# Shaping a nanobody against a NifU domain

A tyrosine on a helix, flanked by glutamine and leucine, marks this site on a NifU N-terminal domain-containing protein from a Pseudomonadota bacterium. A strand bearing isoleucines and several acidic residues complete the surface. All structures and shifts in binding described here come from computation, not from experiment.

Target: MPCNDTTSSITVEINKDDELVDYQYEKISCGKAIGERGDYLNFCLGKKIEQIADIPFQEALKKCNIENSEGEFLLYLEWKALRELLRQYLGMERDSDSDRYKIAEITADEDRTSVEMIIRPPDEMPPIISCGEMKH

Starting nanobody: EVQLVESGGGLVQPGGSLRLSCAASGGTSRYGPMGWFRQAPGKEREFVAAIWLNLGIAAYADSVKGRFTISADNSKNTAYLQMNSLKPEDTAVYYCAKRRGSGEYDWGQGTLVTVSS

Predicted complex (target, then binder):
Amino acid sequence: MPCNDTTSSITVEINKDDELVDYQYEKISCGKAIGERGDYLNFCLGKKIEQIADIPFQEALKKCNIENSEGEFLLYLEWKALRELLRQYLGMERDSDSDRYKIAEITADEDRTSVEMIIRPPDEMPPIISCGEMKH
Amino acid sequence: EVQLVESGGGLVQPGGSLRLSCAASGGTSRYGPMGWFRQAPGKEREFVAAIWLNLGIAAYADSVKGRFTISADNSKNTAYLQMNSLKPEDTAVYYCAKRRGSGEYDWGQGTLVTVSS
């Protein structure tokens, strides 16, 4: 069976200075990564999480080498997942979509905090957005 | 700036229980975590527990899982740490903390917990 379950998770690792150490974004039912760990993770590594939480999608798009609308859509999902997690974690999101994006677990010690968010698929698929047509 | 006032420390026998309180006043309306750290003599300060008030999610250090419970009363801006099955290695000064952002915290003055026969 192909991995058709659309439920996904993102797990974010944060150090004691509130800097991003790592994240993994994957489908829950098969453990398969969503997209390739690459350009966006590398852009975000070591930044303060408050800074990352404010990155607009247009900036994320400029930093990644996206060749088609499918790649752009996958980047949007990755960017949205990280942003929702960090904004909820930081208490910055008043109108968060907590029905779809739910922090499920936080573990911590003196050096690291790990935050796991479970993401349900949307009731309606978001539209495909090309690089030159970001309107939202 | 948030002011944090701790209470509930004291001397207790091994296996006993103690409840710490931390009342927060002033500062912003942000819902960042409130929590507890502890420092034993000659050791570095270590994380004990935290609660994200806006999420209702708690996190615990492995050494206290199953024995300690953090909770909160949002109407009073107060966090509580219920400590059960206390052991001599839990002896420390316990500090309440609330995150301000960018790795900065507001700290309480600390309350001593001694677990000893």

Numbering runs sequentially along each chain, without an antibody scheme. Each design alters the best binder so far, called the incumbent, and is judged against it.

## Design 1

Problem: Binder L53, in CDR2, has no steady contact with the target. Is L53→R bad news for predicted binding?

Solution: No, predicted binding rises, and the change is kept. R53 finds no steady partner either. Elsewhere, binder W52 gains packing on target T113, while binder A59 leaves target I106 and binder S102 loses its hydrogen bond to target E50. These shifts do not clearly explain the gain.

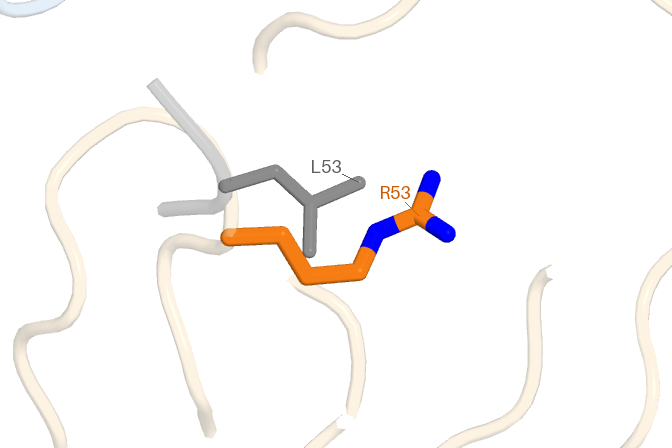
L53→R, with no target residue near enough to draw; close-ups show old side chains in gray, new ones in orange and target residues in blue. In every panel, a dashed line is a polar contact in that particular model; some don't hold up in repeat predictions, and the text doesn't count them.

## Design 2

Problem: Binder P33, in CDR1, makes no lasting target contact. Is the P33→E variant expected to bind more tightly or more loosely than the incumbent?

Solution: More tightly, so it becomes the incumbent. E33 only grazes target Y89, and binder W52 gives up target T113. Replacing a rigid proline may let the loop settle differently, but the contacts offer little explanation.

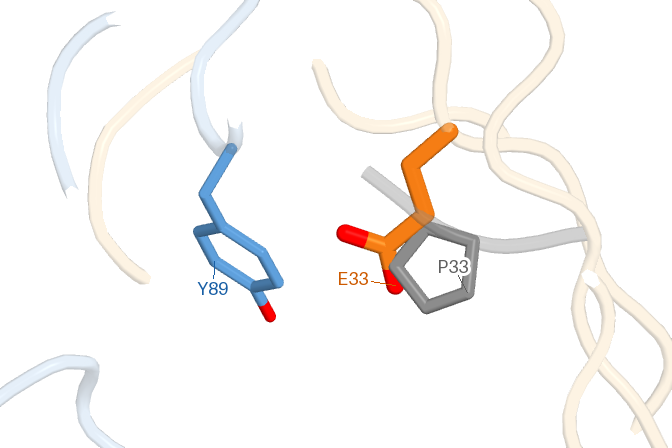
P33→E beside target Y89.

## Design 3

Problem: Binder Y31, in CDR1, hydrogen-bonds to target E50 and packs on L90. Binder W52, in CDR2, rests against target Y89 and I106. Does Y31→M/W52→H undermine the modelled binding?

Solution: Yes, severely, and the incumbent stays. The variant cannot be placed on the target with confidence. Methionine lacks the hydroxyl and histidine offers less hydrophobic surface than tryptophan, so either change could be responsible.

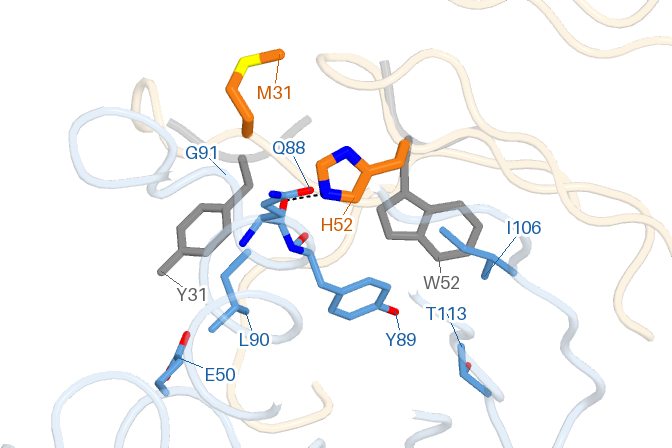
Y31→M/W52→H, with target residues including E50, Y89, L90 and I106.

## Design 4

Problem: Binder S29, in CDR1, has no regular partner on the target. What would you anticipate from S29→F?

Solution: Essentially no change in predicted binding, and the change is not kept. F29 also stays clear of the target, so its ring presumably has nothing to bury itself against.

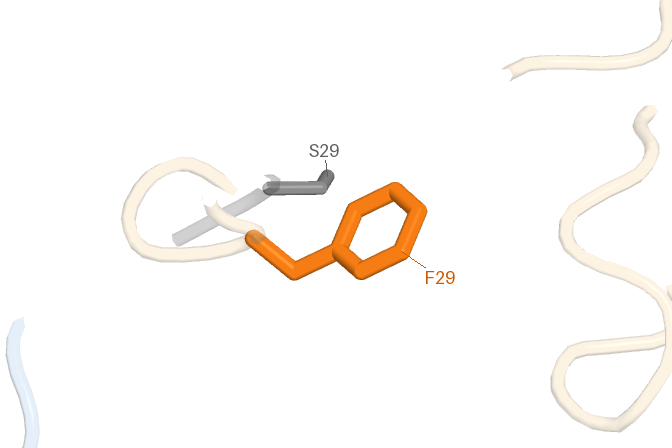
S29→F, with no target residue within drawing range.

## Design 5

Problem: Binder L55, in CDR2, packs against target Q88 and I103. Does L55→T spell trouble for predicted binding?

Solution: Yes, predicted binding suffers badly, and leucine stays. T55 merely brushes target Q88 and no longer packs on target I103. Threonine is probably too short and too polar to fill this spot.

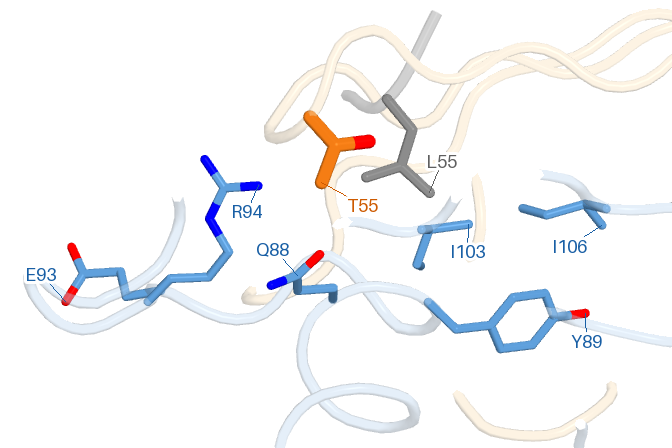
L55→T among target residues including Q88, Y89, I103 and I106.

## Design 6

Problem: Binder A58, in CDR2, grazes target I106, and binder S102, in CDR3, lightly touches target D18, K48 and E50. Should A58→N/S102→L tighten or loosen the predicted binding?

Solution: It loosens it, and both changes are dropped. N58 still only grazes target I106, while L102 packs on target D18, K48 and E50. Covering charged groups with a hydrocarbon may cost more than the packing returns, though N58 could share the blame.

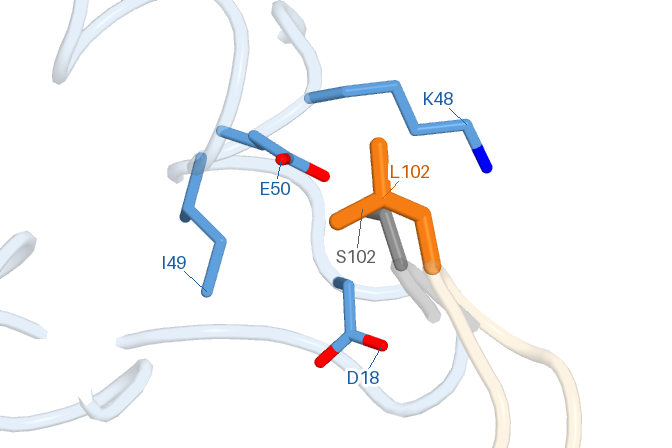
S102→L beside target D18, K48, I49 and E50.

## Design 7

Problem: Binder R30, in CDR1, forms a salt bridge with target E50 in the starting design but now only skims E50, L90, G91 and M92. Binder S102 lightly touches target D18, K48 and E50. Does R30→I/S102→Q undermine what the incumbent does well?

Solution: No, it is predicted to build on it, and both changes are carried forward. I30 packs on target M92, and Q102 hydrogen-bonds to target E50 through both backbone and side chain. A nonpolar group meets a methionine and an amide meets a carboxylate; both pairings make sense, but their shares of the gain cannot be separated.

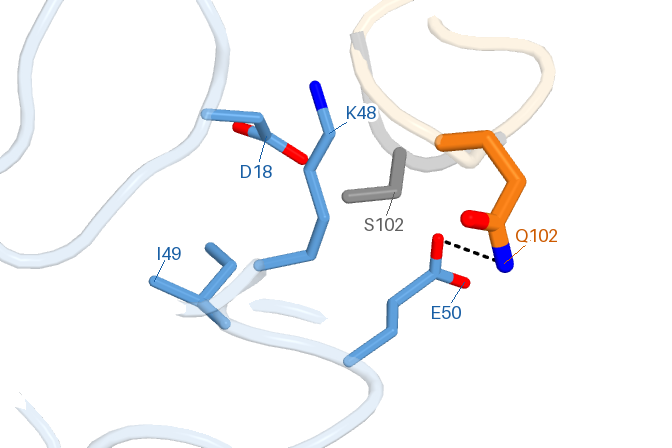
S102→Q with target D18, K48, I49 and E50.

## Design 8

Problem: Binder R53 has no steady target contact, while binder Q102 hydrogen-bonds to target E50. What outcome would you expect from R53→G/Q102→S?

Solution: A predicted decline, so the incumbent stands. S102 keeps only the backbone bond to target E50. Binder I30 also leaves target M92, and binder Y31 loses its bond and packing with E50. Serine's shorter reach or a CDR2 loosened by glycine could be the cause.

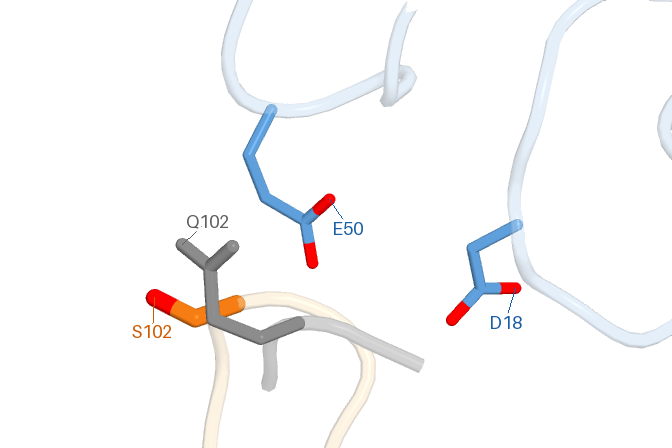
Q102→S near target D18 and E50.

## Design 9

Problem: Binder G103, in CDR3, hydrogen-bonds through its backbone to target D18. Is G103→F bad news for computed binding?

Solution: Yes, computed binding falls sharply, and glycine stays. F103 packs on target K48, but the D18 bond is gone. Binder Y31, F47 and A59 also lose packing on target E50, a backbone bond to E110 and packing on T107, respectively. The ring probably keeps the backbone from approaching closely and shifts the whole binder.

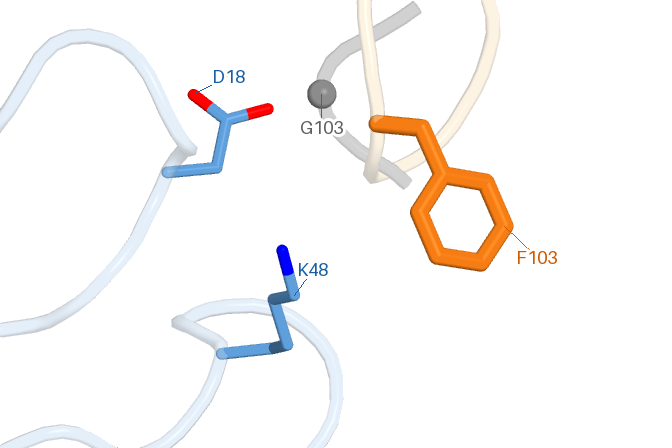
G103→F with target D18 and K48.

## Design 10

Problem: Binder G101, in CDR3, just brushes target E50. Would G101→D be predicted to bind more tightly or more loosely?

Solution: More loosely, and the change is set aside. D101 has no steady target contact, while binder I30 comes off target M92 and binder Y31 off target E50. Repulsion from E50 is conceivable, but simply adding a side chain may be enough to disturb neighbouring CDR1.

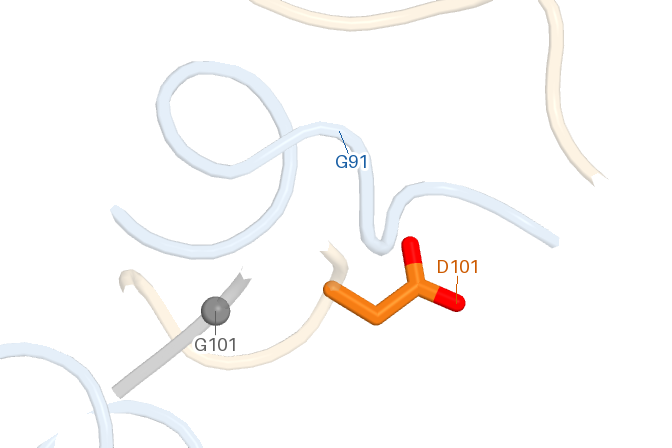
G101→D with target G91, the old binder laid onto the new pose.

## Design 11

Problem: Binder Y31 hydrogen-bonds to target E50 and packs on E50 and L90. Binder A59, in CDR2, sits against target T107. Does Y31→F/A59→E undercut the modelled interface?

Solution: Yes, predicted binding is far weaker, and neither change is kept. No reliable pose emerges. Phenylalanine lacks the hydroxyl suited to E50, and glutamate brings bulk and negative charge toward a strand that carries target D109. Either could account for the loss.

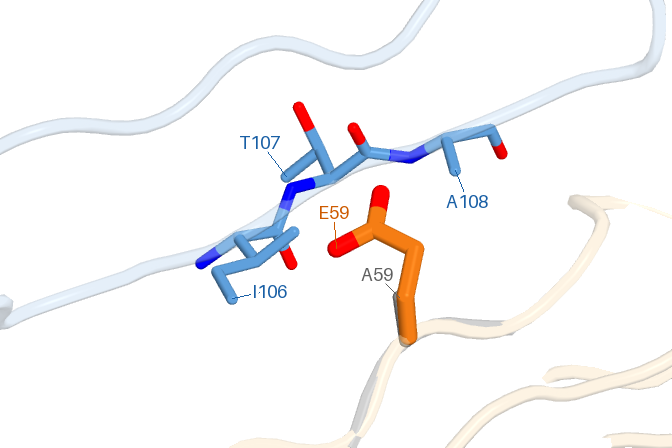
A59→E with target I106, T107 and A108, the variant laid onto the earlier design's pose.

## Design 12

Problem: Binder N54, in CDR2, hydrogen-bonds to the backbone of target Q88 and to target E93. If you tried N54→A, what would you anticipate?

Solution: A steep decline in predicted binding, so asparagine stays. A54 makes no steady contact, and binder A59 slips off target T107. A methyl group cannot replace the amide's hydrogen bonds, which likely hold CDR2 in position.

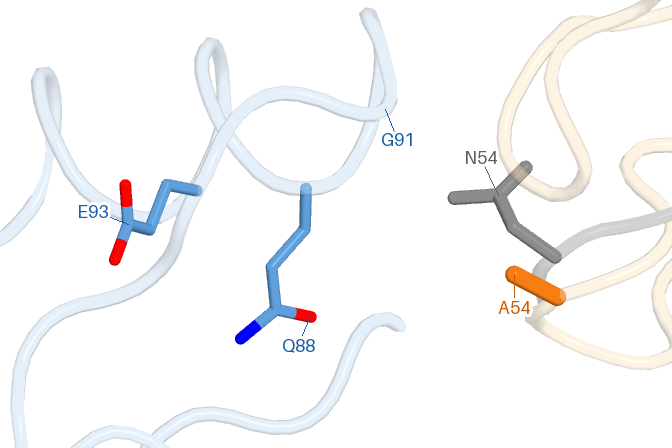
N54→A facing target Q88, G91 and E93.

## Design 13

Problem: Binder G101 lies at the fringe of target E50. Does G101→A mean trouble for predicted binding?

Solution: Yes, predicted binding drops, and glycine stays. A101 has no steady partner, and binder I30 and Y31 again lose target M92 and E50. Since neutral alanine mirrors aspartate, the likelier need is glycine's small size or backbone freedom, whatever the charge.

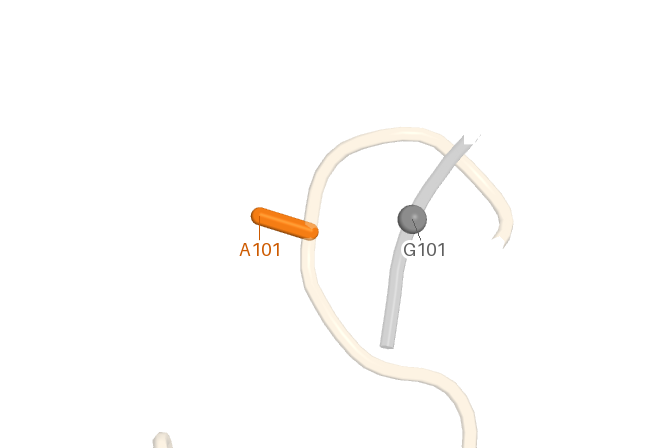
G101→A, the old binder laid onto the new pose, with no target residue close enough to draw.

## Design 14

Problem: Binder A58 grazes target I106. Binder R99, in CDR3, forms a salt bridge with target D18, hydrogen-bonds to Y89 and packs on L90. Is A58→P/R99→I expected to bind more tightly or more loosely?

Solution: Far more loosely, and both changes are discarded. The model finds no convincing placement. Isoleucine can supply neither arginine's charge nor its hydrogen bonds, and proline may distort the backbone at the end of CDR2; the pair leaves the cause unresolved.

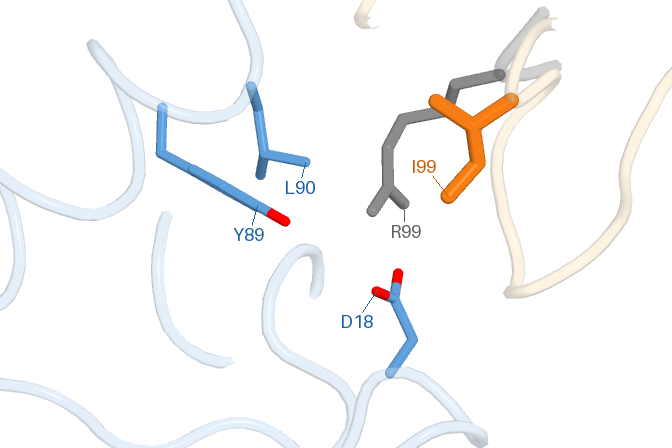
R99→I with target D18, Y89 and L90, the variant laid onto the earlier design's pose.

## Design 15

Problem: Binder A59 packs on target T107. Does A59→L undermine the incumbent's predicted binding?

Solution: Yes, heavily, so alanine stays. Though larger, L59 only skims target I106, T107 and A108. In the framework, binder F47 loses its packing on target A108, and binder E46 parts from the like-charged target E110. Leucine probably wedges the surfaces apart, and bulk could also have hurt the earlier glutamate here.

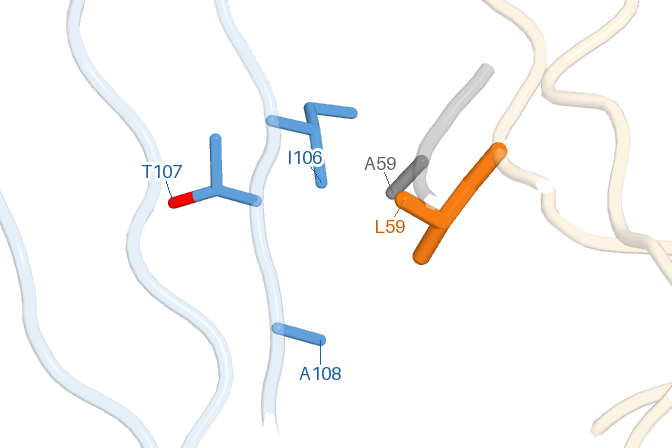
A59→L along target I106, T107 and A108.

## Design 16

Problem: Binder L55 rests on target Q88 and I103. What would you anticipate from L55→R?

Solution: A large predicted decline, and the incumbent is unchanged. The variant has no dependable pose. With both short, polar threonine and long, charged arginine faring poorly, this spot seems to call for a hydrophobic side chain of about leucine's size.

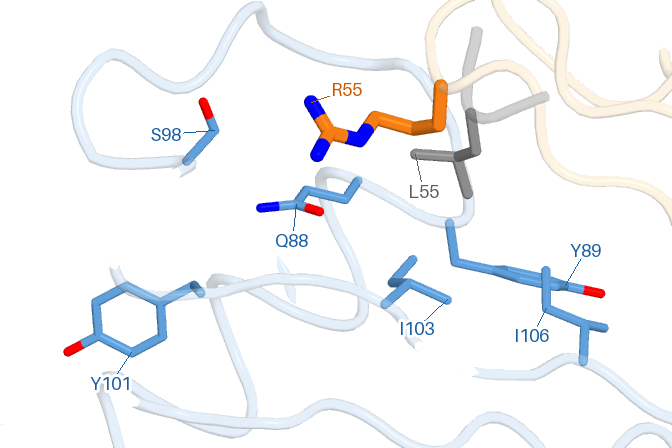
L55→R among target residues including Q88, Y89, I103 and I106.

## Design 17

Problem: Binder I57, in CDR2, packs on target I103 and I106. Is I57→S bad news for predicted binding?

Solution: Yes, predicted binding weakens, and isoleucine stays. S57 still meets target I106 but loses I103, and binder I30 leaves target M92. Serine likely covers too little of this hydrophobic strand surface.

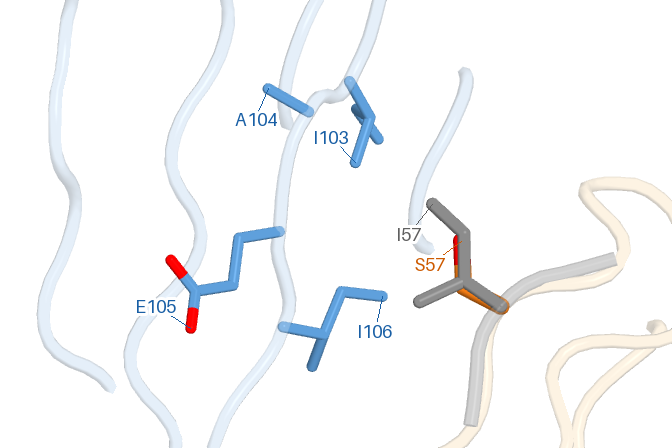
I57→S against target I103, A104, E105 and I106.

## The resulting binder

The best overall is design 7, carrying R30→I/P33→E/L53→R/S102→Q. It is predicted to bind far better than the starting nanobody, and its interface is modelled with confidence.

Final nanobody: EVQLVESGGGLVQPGGSLRLSCAASGGTSIYGEMGWFRQAPGKEREFVAAIWRNLGIAAYADSVKGRFTISADNSKNTAYLQMNSLKPEDTAVYYCAKRRGQGEYDWGQGTLVTVSS

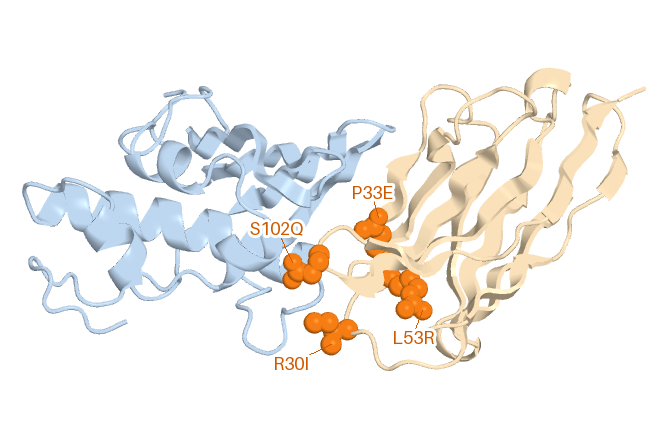
The whole final complex, with the target in pale blue, the binder in pale orange and side chains that differ from the start as orange spheres.

## What this target wants

The predictions favor a hydrophobic CDR2 face, with binder L55 and I57 covering target I103, and W52 lying on target Y89 and I106. Beside it, they favor the amide of binder N54 bonding to target Q88 and E93. Binder F47 adds framework packing along target A108 to E110.

Around the acidic residues, they favor hydrogen-bond donors: binder Y31 and Q102 at target E50, and positively charged R99 at target D18. Binder I30 supplies a nonpolar partner for target M92. These residues and W52 are varied only in pairs, so their individual worth is less certain. Binder E33 and R53 are also favored, for reasons the contacts leave unclear.

The predictions argue against side chains at binder G101 and G103, bulk at A59, polar replacements for L55 or I57, and removal of the N54 amide. Where the binder comes closest, leaving room appears to matter as much as adding contact.